Client: The target is a thioesterase domain-containing protein from Rhodobacterales.

Target sequence: MNDVSTPIEDEYEFQKLMGYQLVEWEQDRAVLNCPMKPKLTNRQGQPHGGMLATLMDTAMGYCGCFAGADEVSIHCMTLTLTSNYLSRPKGKMLIAEGRKTGGGKRVFFAEASVKDETGELIATASGSFRYRQTYQDPPKN

Starting binder: GDFDFFFGAAVNASAARAFLDFIRQFGDQIRDFADLDDEELRFEFRGDDDDNGVWEVRLRKNDDNLIAVFRNPKKILLFTADVEALKEELQ

This is the structural model for those sequences.
Amino acid sequence: MNDVSTPIEDEYEFQKLMGYQLVEWEQDRAVLNCPMKPKLTNRQGQPHGGMLATLMDTAMGYCGCFAGADEVSIHCMTLTLTSNYLSRPKGKMLIAEGRKTGGGKRVFFAEASVKDETGELIATASGSFRYRQTYQDPPKN
Amino acid sequence: GDFDFFFGAAVNASAARAFLDFIRQFGDQIRDFADLDDEELRFEFRGDDDDNGVWEVRLRKNDDNLIAVFRNPKKILLFTADVEALKEELQ
Repeated sequence: MNDVSTPIEDEYEFQKLMGYQLVEWEQDRAVLNCPMKPKLTNRQGQPHGGMLATLMDTAMGYCGCFAGADEVSIHCMTLTLTSNYLSRPKGKMLIAEGRKTGGGKRVFFAEASVKDETGELIATASGSFRYRQTYQDPPKN
Repeated sequence: GDFDFFFGAAVNASAARAFLDFIRQFGDQIRDFADLDDEELRFEFRGDDDDNGVWEVRLRKNDDNLIAVFRNPKKILLFTADVEALKEELQ
């Protein structure tokens, strides 16, 4: 059974576990919202670093893979990811934004940040990504 | 501010106004949606912003929330609103 659902409308199991949603998606840009959940925090109640890295990695992956609203195919692999953890959240909602900064036919580069709803900058990241071959271009002769 | 009752897309003022205009234009259908058997309603919404044109809007619900997905060829936006707060805004 083929899954034809879109990433913004349907959630898969890891997304449900994390609780993030893709809420803005356009050429070279993606934004995720993720409510803070106790199961994703460290013993001091702060977001786990791995959780923040996952949000930024996901936002950067989406930002390079927008193919138009009618054609939703998100297929890339992370090659590198570097994260910086800057501050503790003041609020309860994490907002991750990814922006494509460059690339070619096979690889793209992106940057991301996480803020909370108060505007506090919590983390930043950069990464490189390889497009996967599972997205199908129109057949050639 | 003007969008305390809804959450979602990191909004410039234009996106927030489009969502507010949408819920006000279709307010009766949105208020009644909780009583419908349907899992989703779909709308065509024409905003005043020439750059965005016509939106396809898919409205869904879960528990205490309405979820609206605005879609055109260039972008997709998602908004979430608490049902009770939204009903009060529509009065």

All structures and binding outcomes here are computed, not measured. What does Val11Leu + Arg60Tyr do to the binder?

Consultant: Predicted affinity is essentially unchanged, so the starting design remains the parent, the best so far. Loop residue 11 goes from grazing target Glu24 to resting against Ile95. On strand 2, Tyr60 only brushes target Pro7, where arginine had no lasting contact.

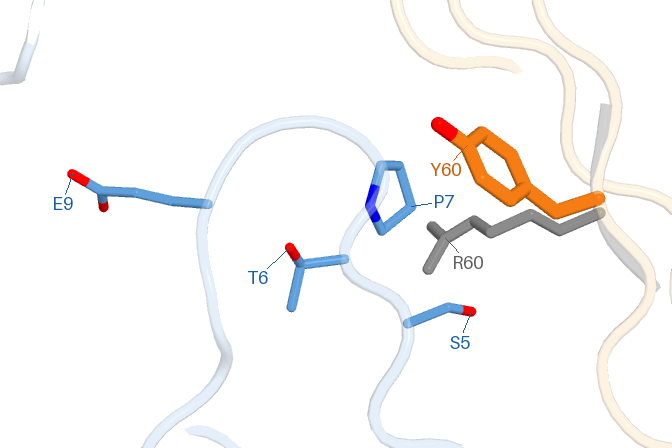
Arg60Tyr near target Thr6 and Pro7, with the old side chain gray, the new one orange and target residues blue. Each close-up shows one of several predicted models, with close polar atoms joined by dashes; the text follows the consensus of the predictions, so the two can differ.

Client: And Asn12Ser + Leu78Arg?

Consultant: Predicted affinity increases, making this the parent. Loop residue Ser12 hydrogen-bonds to target Glu24, which asparagine did not engage. On strand 4, Arg78 keeps leucine's backbone bond to target Val23, and adds packing and hydrogen bonds with Gln21 and Ile8. Arginine's long stem and polar tip plausibly suit this mixed surface, though either replacement could supply the gain.

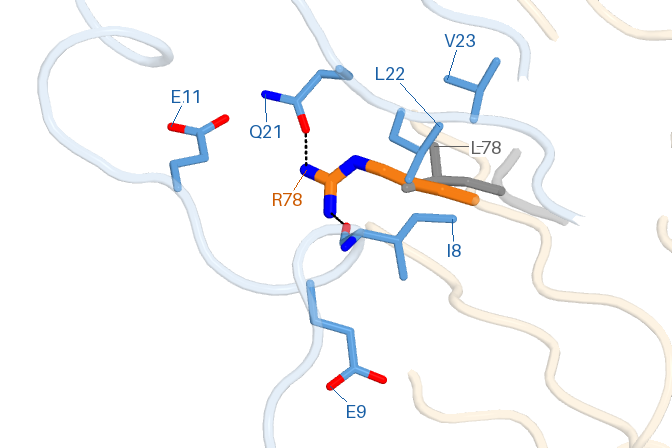
Leu78Arg with target Ile8, Gln21 and Val23.

Client: What about Ala10Leu + Ile67Val + Asn72Gly?

Consultant: A predicted gain, and all three carry forward. Loop residue 10 keeps target Ile95 and trades polar Asn33 for Met93, a natural partner for leucine. The binder shifts, bringing its Arg60, Val67 and Val69 against target Thr6, where Ile67 had no stable contact. Neither asparagine nor glycine at 72 holds the target. The individual contributions are not separated here.

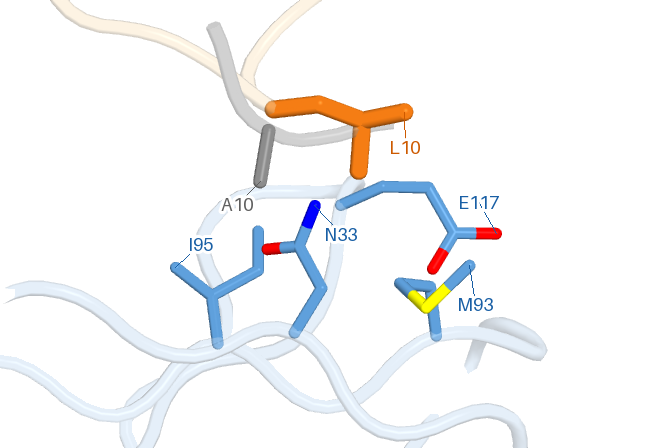
Ala10Leu among target Asn33, Met93 and Ile95.

Client: How does Ala9Arg fare?

Consultant: Predicted affinity holds level, and the parent stays. Alanine in this binder loop already lies against target Glu117. Arginine adds packing and a hydrogen bond to Thr118, but the cost of ordering a flexible side chain may cancel the benefit.

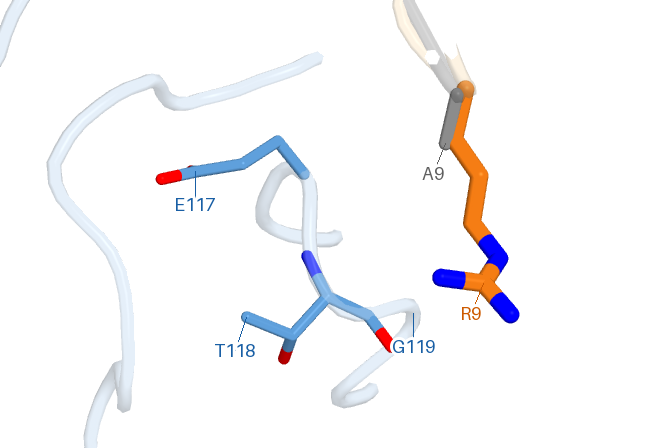
Ala9Arg beside target Glu117 and Thr118.

Client: What happens with Lys75Ala + Leu77Ile?

Consultant: Predicted affinity decreases sharply. Binder Lys75 lay against target Glu26, and Leu77, on strand 4, against Glu24, but their replacements only skim the surface. Binder Ile76 between them also loses its packing on target Trp25. Shortening one side chain and moving the other's branch point may loosen this whole stretch.

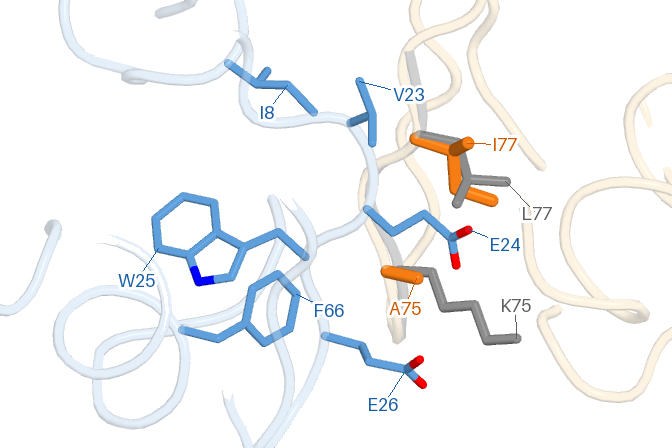
Lys75Ala + Leu77Ile opposite target Glu24, Trp25 and Glu26.

Client: And Asn62Val?

Consultant: There is no appreciable predicted change, so it is not kept. This binder loop position swaps glancing contacts with target Asn2, Asp3 and Val4 for packing against Ser5, apparently an even trade.

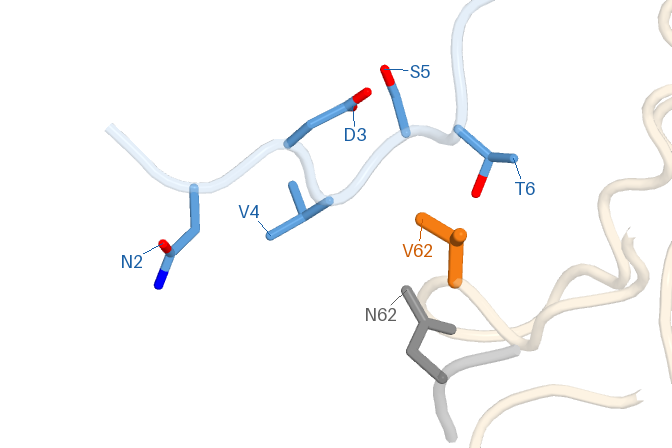
Asn62Val along target Asn2 to Thr6.

Client: What does Gly72Asn do?

Consultant: Restoring asparagine gives a predicted loss. It merely grazes target Ala69, but the binder shifts, and its Arg60, Val67 and Val69 leave target Thr6. A new salt bridge from binder Arg58 to target Glu9 does not compensate. Glycine's backbone freedom may let this loop accommodate the parent's placement.

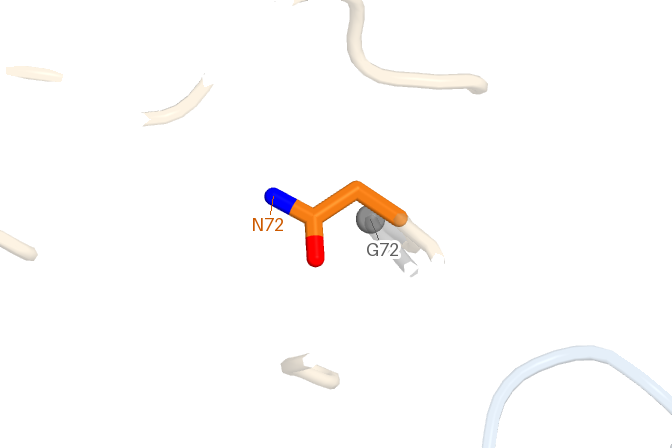
Gly72Asn, with no target residue close enough to draw.

Client: How about Ala15Val + Asp63Glu + Lys75Arg?

Consultant: The variant loses predicted affinity. Helix residue 15 and loop residue 63 give up faint contacts with target Glu24 and Asn2, respectively, while Arg75 meets Glu26 as lysine did. Binder Ser12 loses its backbone bond to target Glu24, and Arg60 leaves Thr6. No single replacement can be blamed.

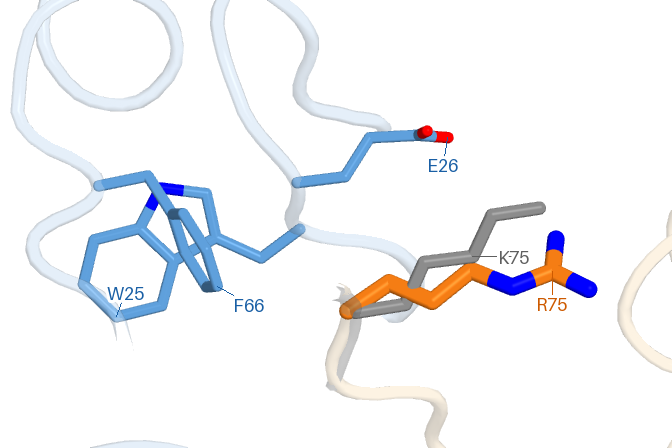
Lys75Arg near target Trp25, Glu26 and Phe66.

Client: And Val11His + Ser12Thr + Arg71Leu?

Consultant: Predicted affinity decreases. His11 sits more firmly on target Glu24 than valine did, but Thr12 keeps only the backbone bond to it. On strand 3, Leu71 contacts target Ile8 but cannot replace arginine's hydrogen bond to its backbone. The binder also shifts away from target Thr6. Lost polar contacts may outweigh the added packing.

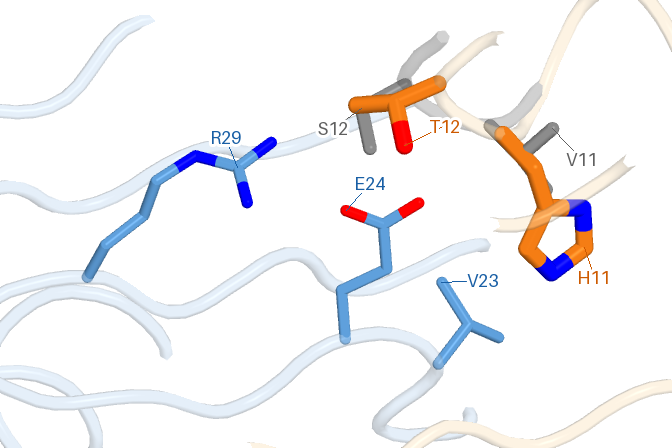
Ser12Thr + Val11His near target Val23, Glu24 and Arg29.

Client: What comes of Val69Phe + Leu77Ile?

Consultant: A predicted loss. On strand 3, residue 69 moves from target Thr6 to Ile8 and Glu9, while Ile77 has little hold on Glu24. The shifted binder forms salt bridges to target Glu9 through Arg58 and Arg60, but loses Arg71's bond to Ile8. The ring may be too bulky for the parent's fit, though Ile77 could also be responsible.

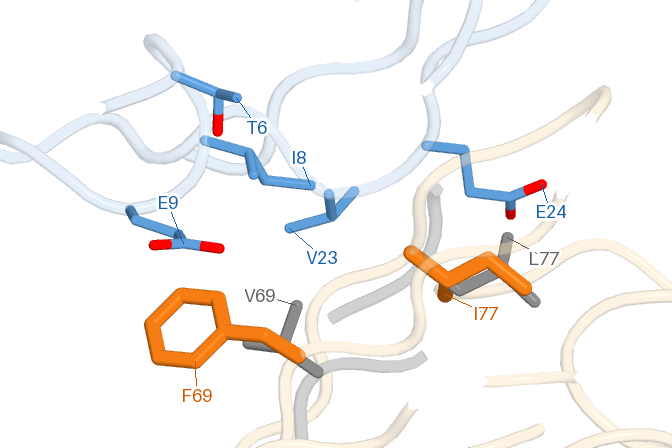
Val69Phe + Leu77Ile with target Thr6, Ile8, Glu9 and Glu24.

Client: What about Val11Lys + Lys75Arg + Leu77Ile?

Consultant: Predicted affinity decreases, although Arg75 adds a salt bridge to target Glu26. Lys11, like valine, makes only light contact, and binder Leu10 leaves target Met93 and Ile95. Ile77 again loosens the contact with target Glu24, making it a recurring suspect, though never an isolated one.

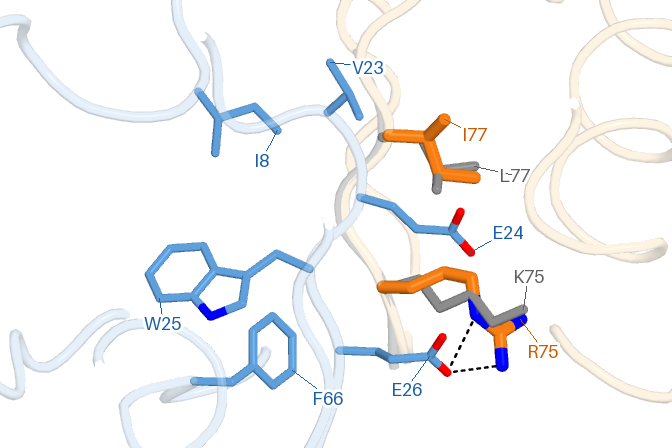
Lys75Arg + Leu77Ile facing target Glu24 and Glu26.

Client: And Phe5Asp?

Consultant: Predicted affinity increases, and this becomes the parent. Neither side chain at this binder loop position has a lasting target contact, though binder Asn62 gains a hydrogen bond to the backbone of target Asn2. The effect seems indirect, and the contacts do not reveal its route.

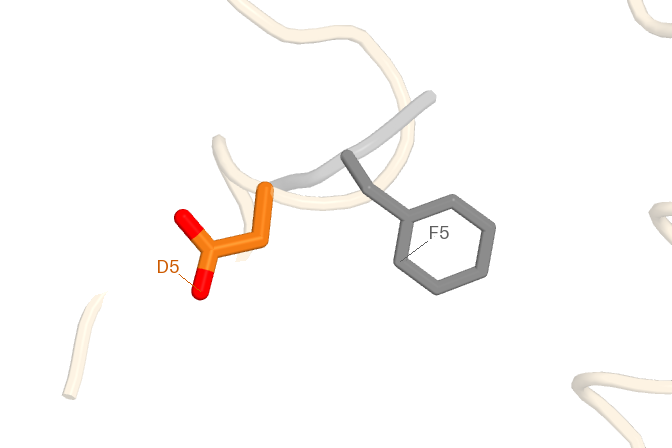
Phe5Asp, with the old binder laid onto the new pose and no target residue close enough to draw.

Client: How does Ala9Arg + Asn62Val + Pro73Lys compare?

Consultant: It brings a predicted loss. Arg9 stays on target Glu117, and loop residue 73 remains marginal near Ala69. Val62 loses asparagine's hold on target Asn2 and Val4, and binder Val67 leaves Val4 and Thr6. Valine was tolerated at 62 earlier, but this parent has a hydrogen bond there to lose. Lys73 may contribute too.

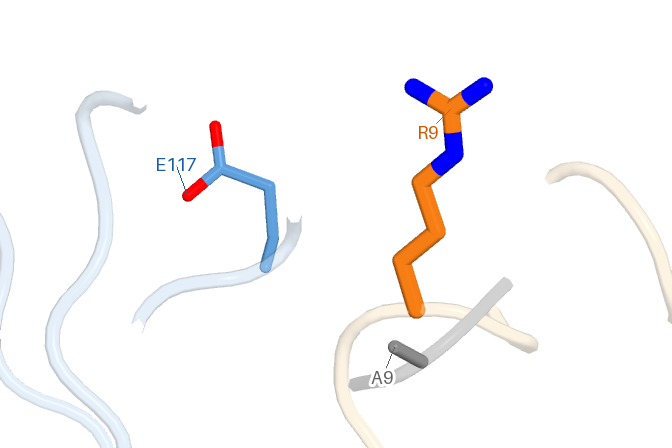
Ala9Arg next to target Glu117.

Client: And Ala9Arg alone on this parent?

Consultant: Predicted affinity is about the same, so alanine stays. Arginine again reaches past target Glu117 to bond with the Thr118 backbone, without evident benefit. This points to its companions, or the combination, as the cause of the preceding loss.

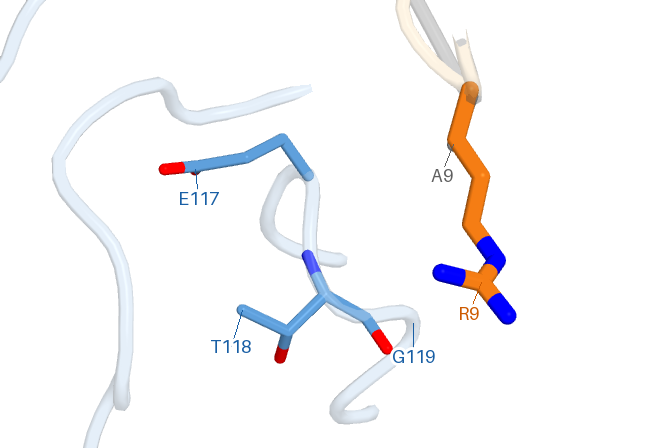
Ala9Arg with target Glu117, Thr118 and Gly119.

Client: What does Ala9Arg + Asp32Ala + Asp49Asn give?

Consultant: A large predicted loss. Residue 9 leaves target Glu117, and binder Asn62 and Val67 lose contacts with target Asn2 and Val4. Helix position 32 and loop position 49 engage the target neither before nor after. Removing their negative charges might disturb the binder itself, but the contacts do not explain so big a drop.

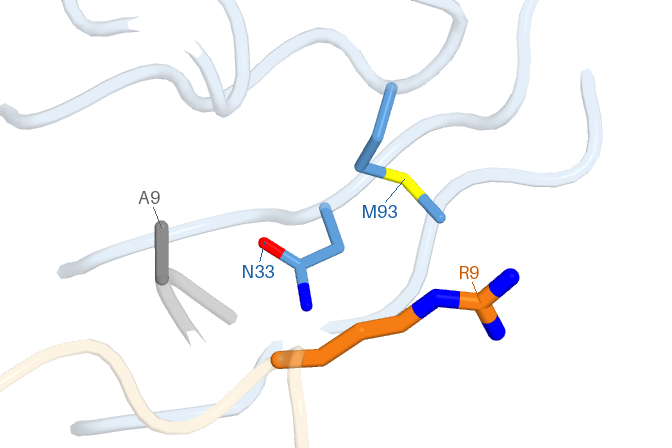
Ala9Arg with target Asn33 and Met93, the old binder laid onto the new pose.

Client: And Ala85Leu?

Consultant: Predicted affinity decreases. Neither residue at this position in the binder's second helix holds the target, yet binder Asn62 and Val67 lose their grip around target Asn2 and Val4. The larger side chain may alter the binder's internal packing.

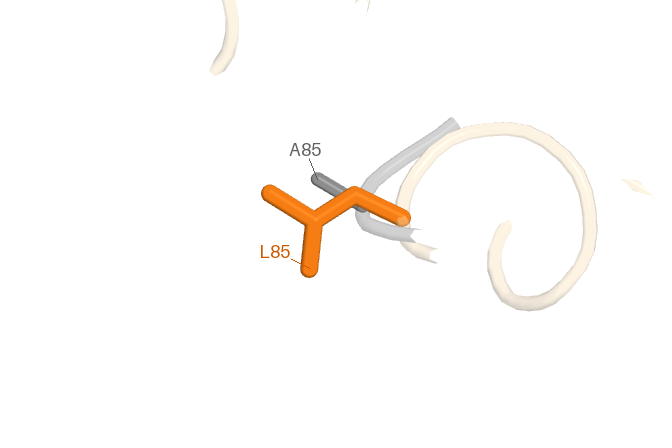
Ala85Leu, with no target residue near enough to show.

Client: What about Ala9Arg + Asp21Arg?

Consultant: The result is a predicted loss. Arg9 keeps alanine's contact with target Glu117, and binder position 21, in the first helix, has no stable contact either way. Since Ala9Arg alone is neutral, suspicion falls on the charge reversal or the pairing, though the contacts offer no explanation.

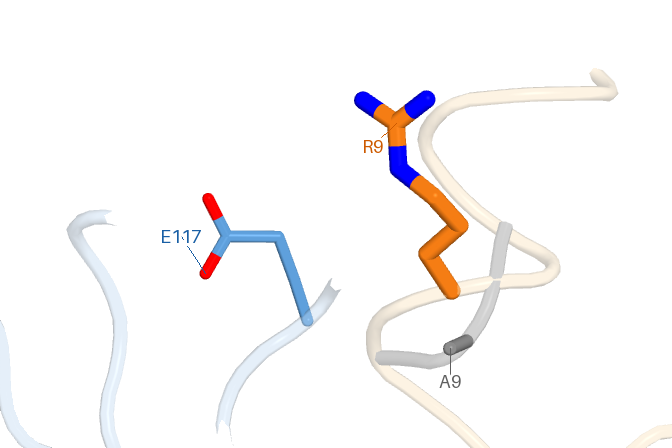
Ala9Arg against target Glu117.

Client: Which design is best overall?

Consultant: The one carrying Phe5Asp + Ala10Leu + Asn12Ser + Ile67Val + Asn72Gly + Leu78Arg. Its predicted affinity is far above the starting design's, and its interface is modelled with confidence.

Final binder: GDFDDFFGALVSASAARAFLDFIRQFGDQIRDFADLDDEELRFEFRGDDDDNGVWEVRLRKNDDNLVAVFRGPKKILRFTADVEALKEELQ

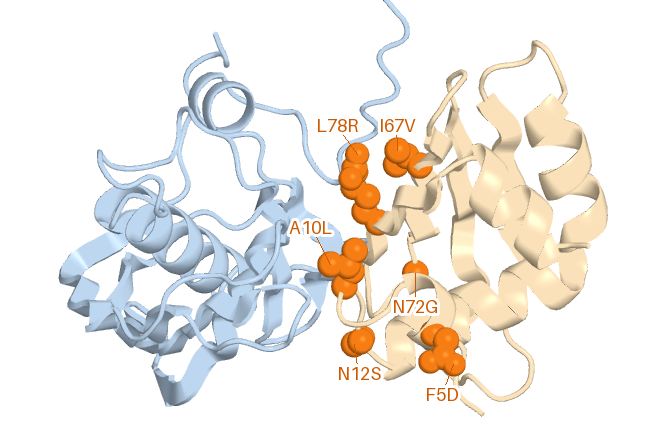
The final complex, with the target pale blue, the binder pale orange and side chains that differ from the start as orange spheres.

Client: So what does this target want from a binder?

Consultant: The predictions favor a strand that pairs backbones with target Val23 and Trp25, here through binder Arg78 and Ile76. Along it they favor lysine at 75 against target Glu26, leucine at 77 against Glu24, hydrophobic Ile76 against Ile8, Trp25 and Phe66, and a long side chain with a polar tip at 78.

In the binder's first loop, they favor a small hydrogen-bonding residue at 12 for target Glu24 and a hydrophobic one at 10 for Met93, with alanine sufficient at 9. The target's N-terminal loop is held by compact Val67 and Val69 at Thr6, and by hydrogen bonds to its backbone from binder Arg60, Asn62, Arg71 and Arg78. Several of these preferences rest on combined replacements, whereas Gly72 and Asp5 each help individually without direct contact.

The predictions argue against giving up the hold on target Thr6 for salt bridges to Glu9, and against leucine at binder position 85. Less certainly, they disfavor isoleucine at 77, alanine at 75, and removing the binder's acidic residues away from the interface.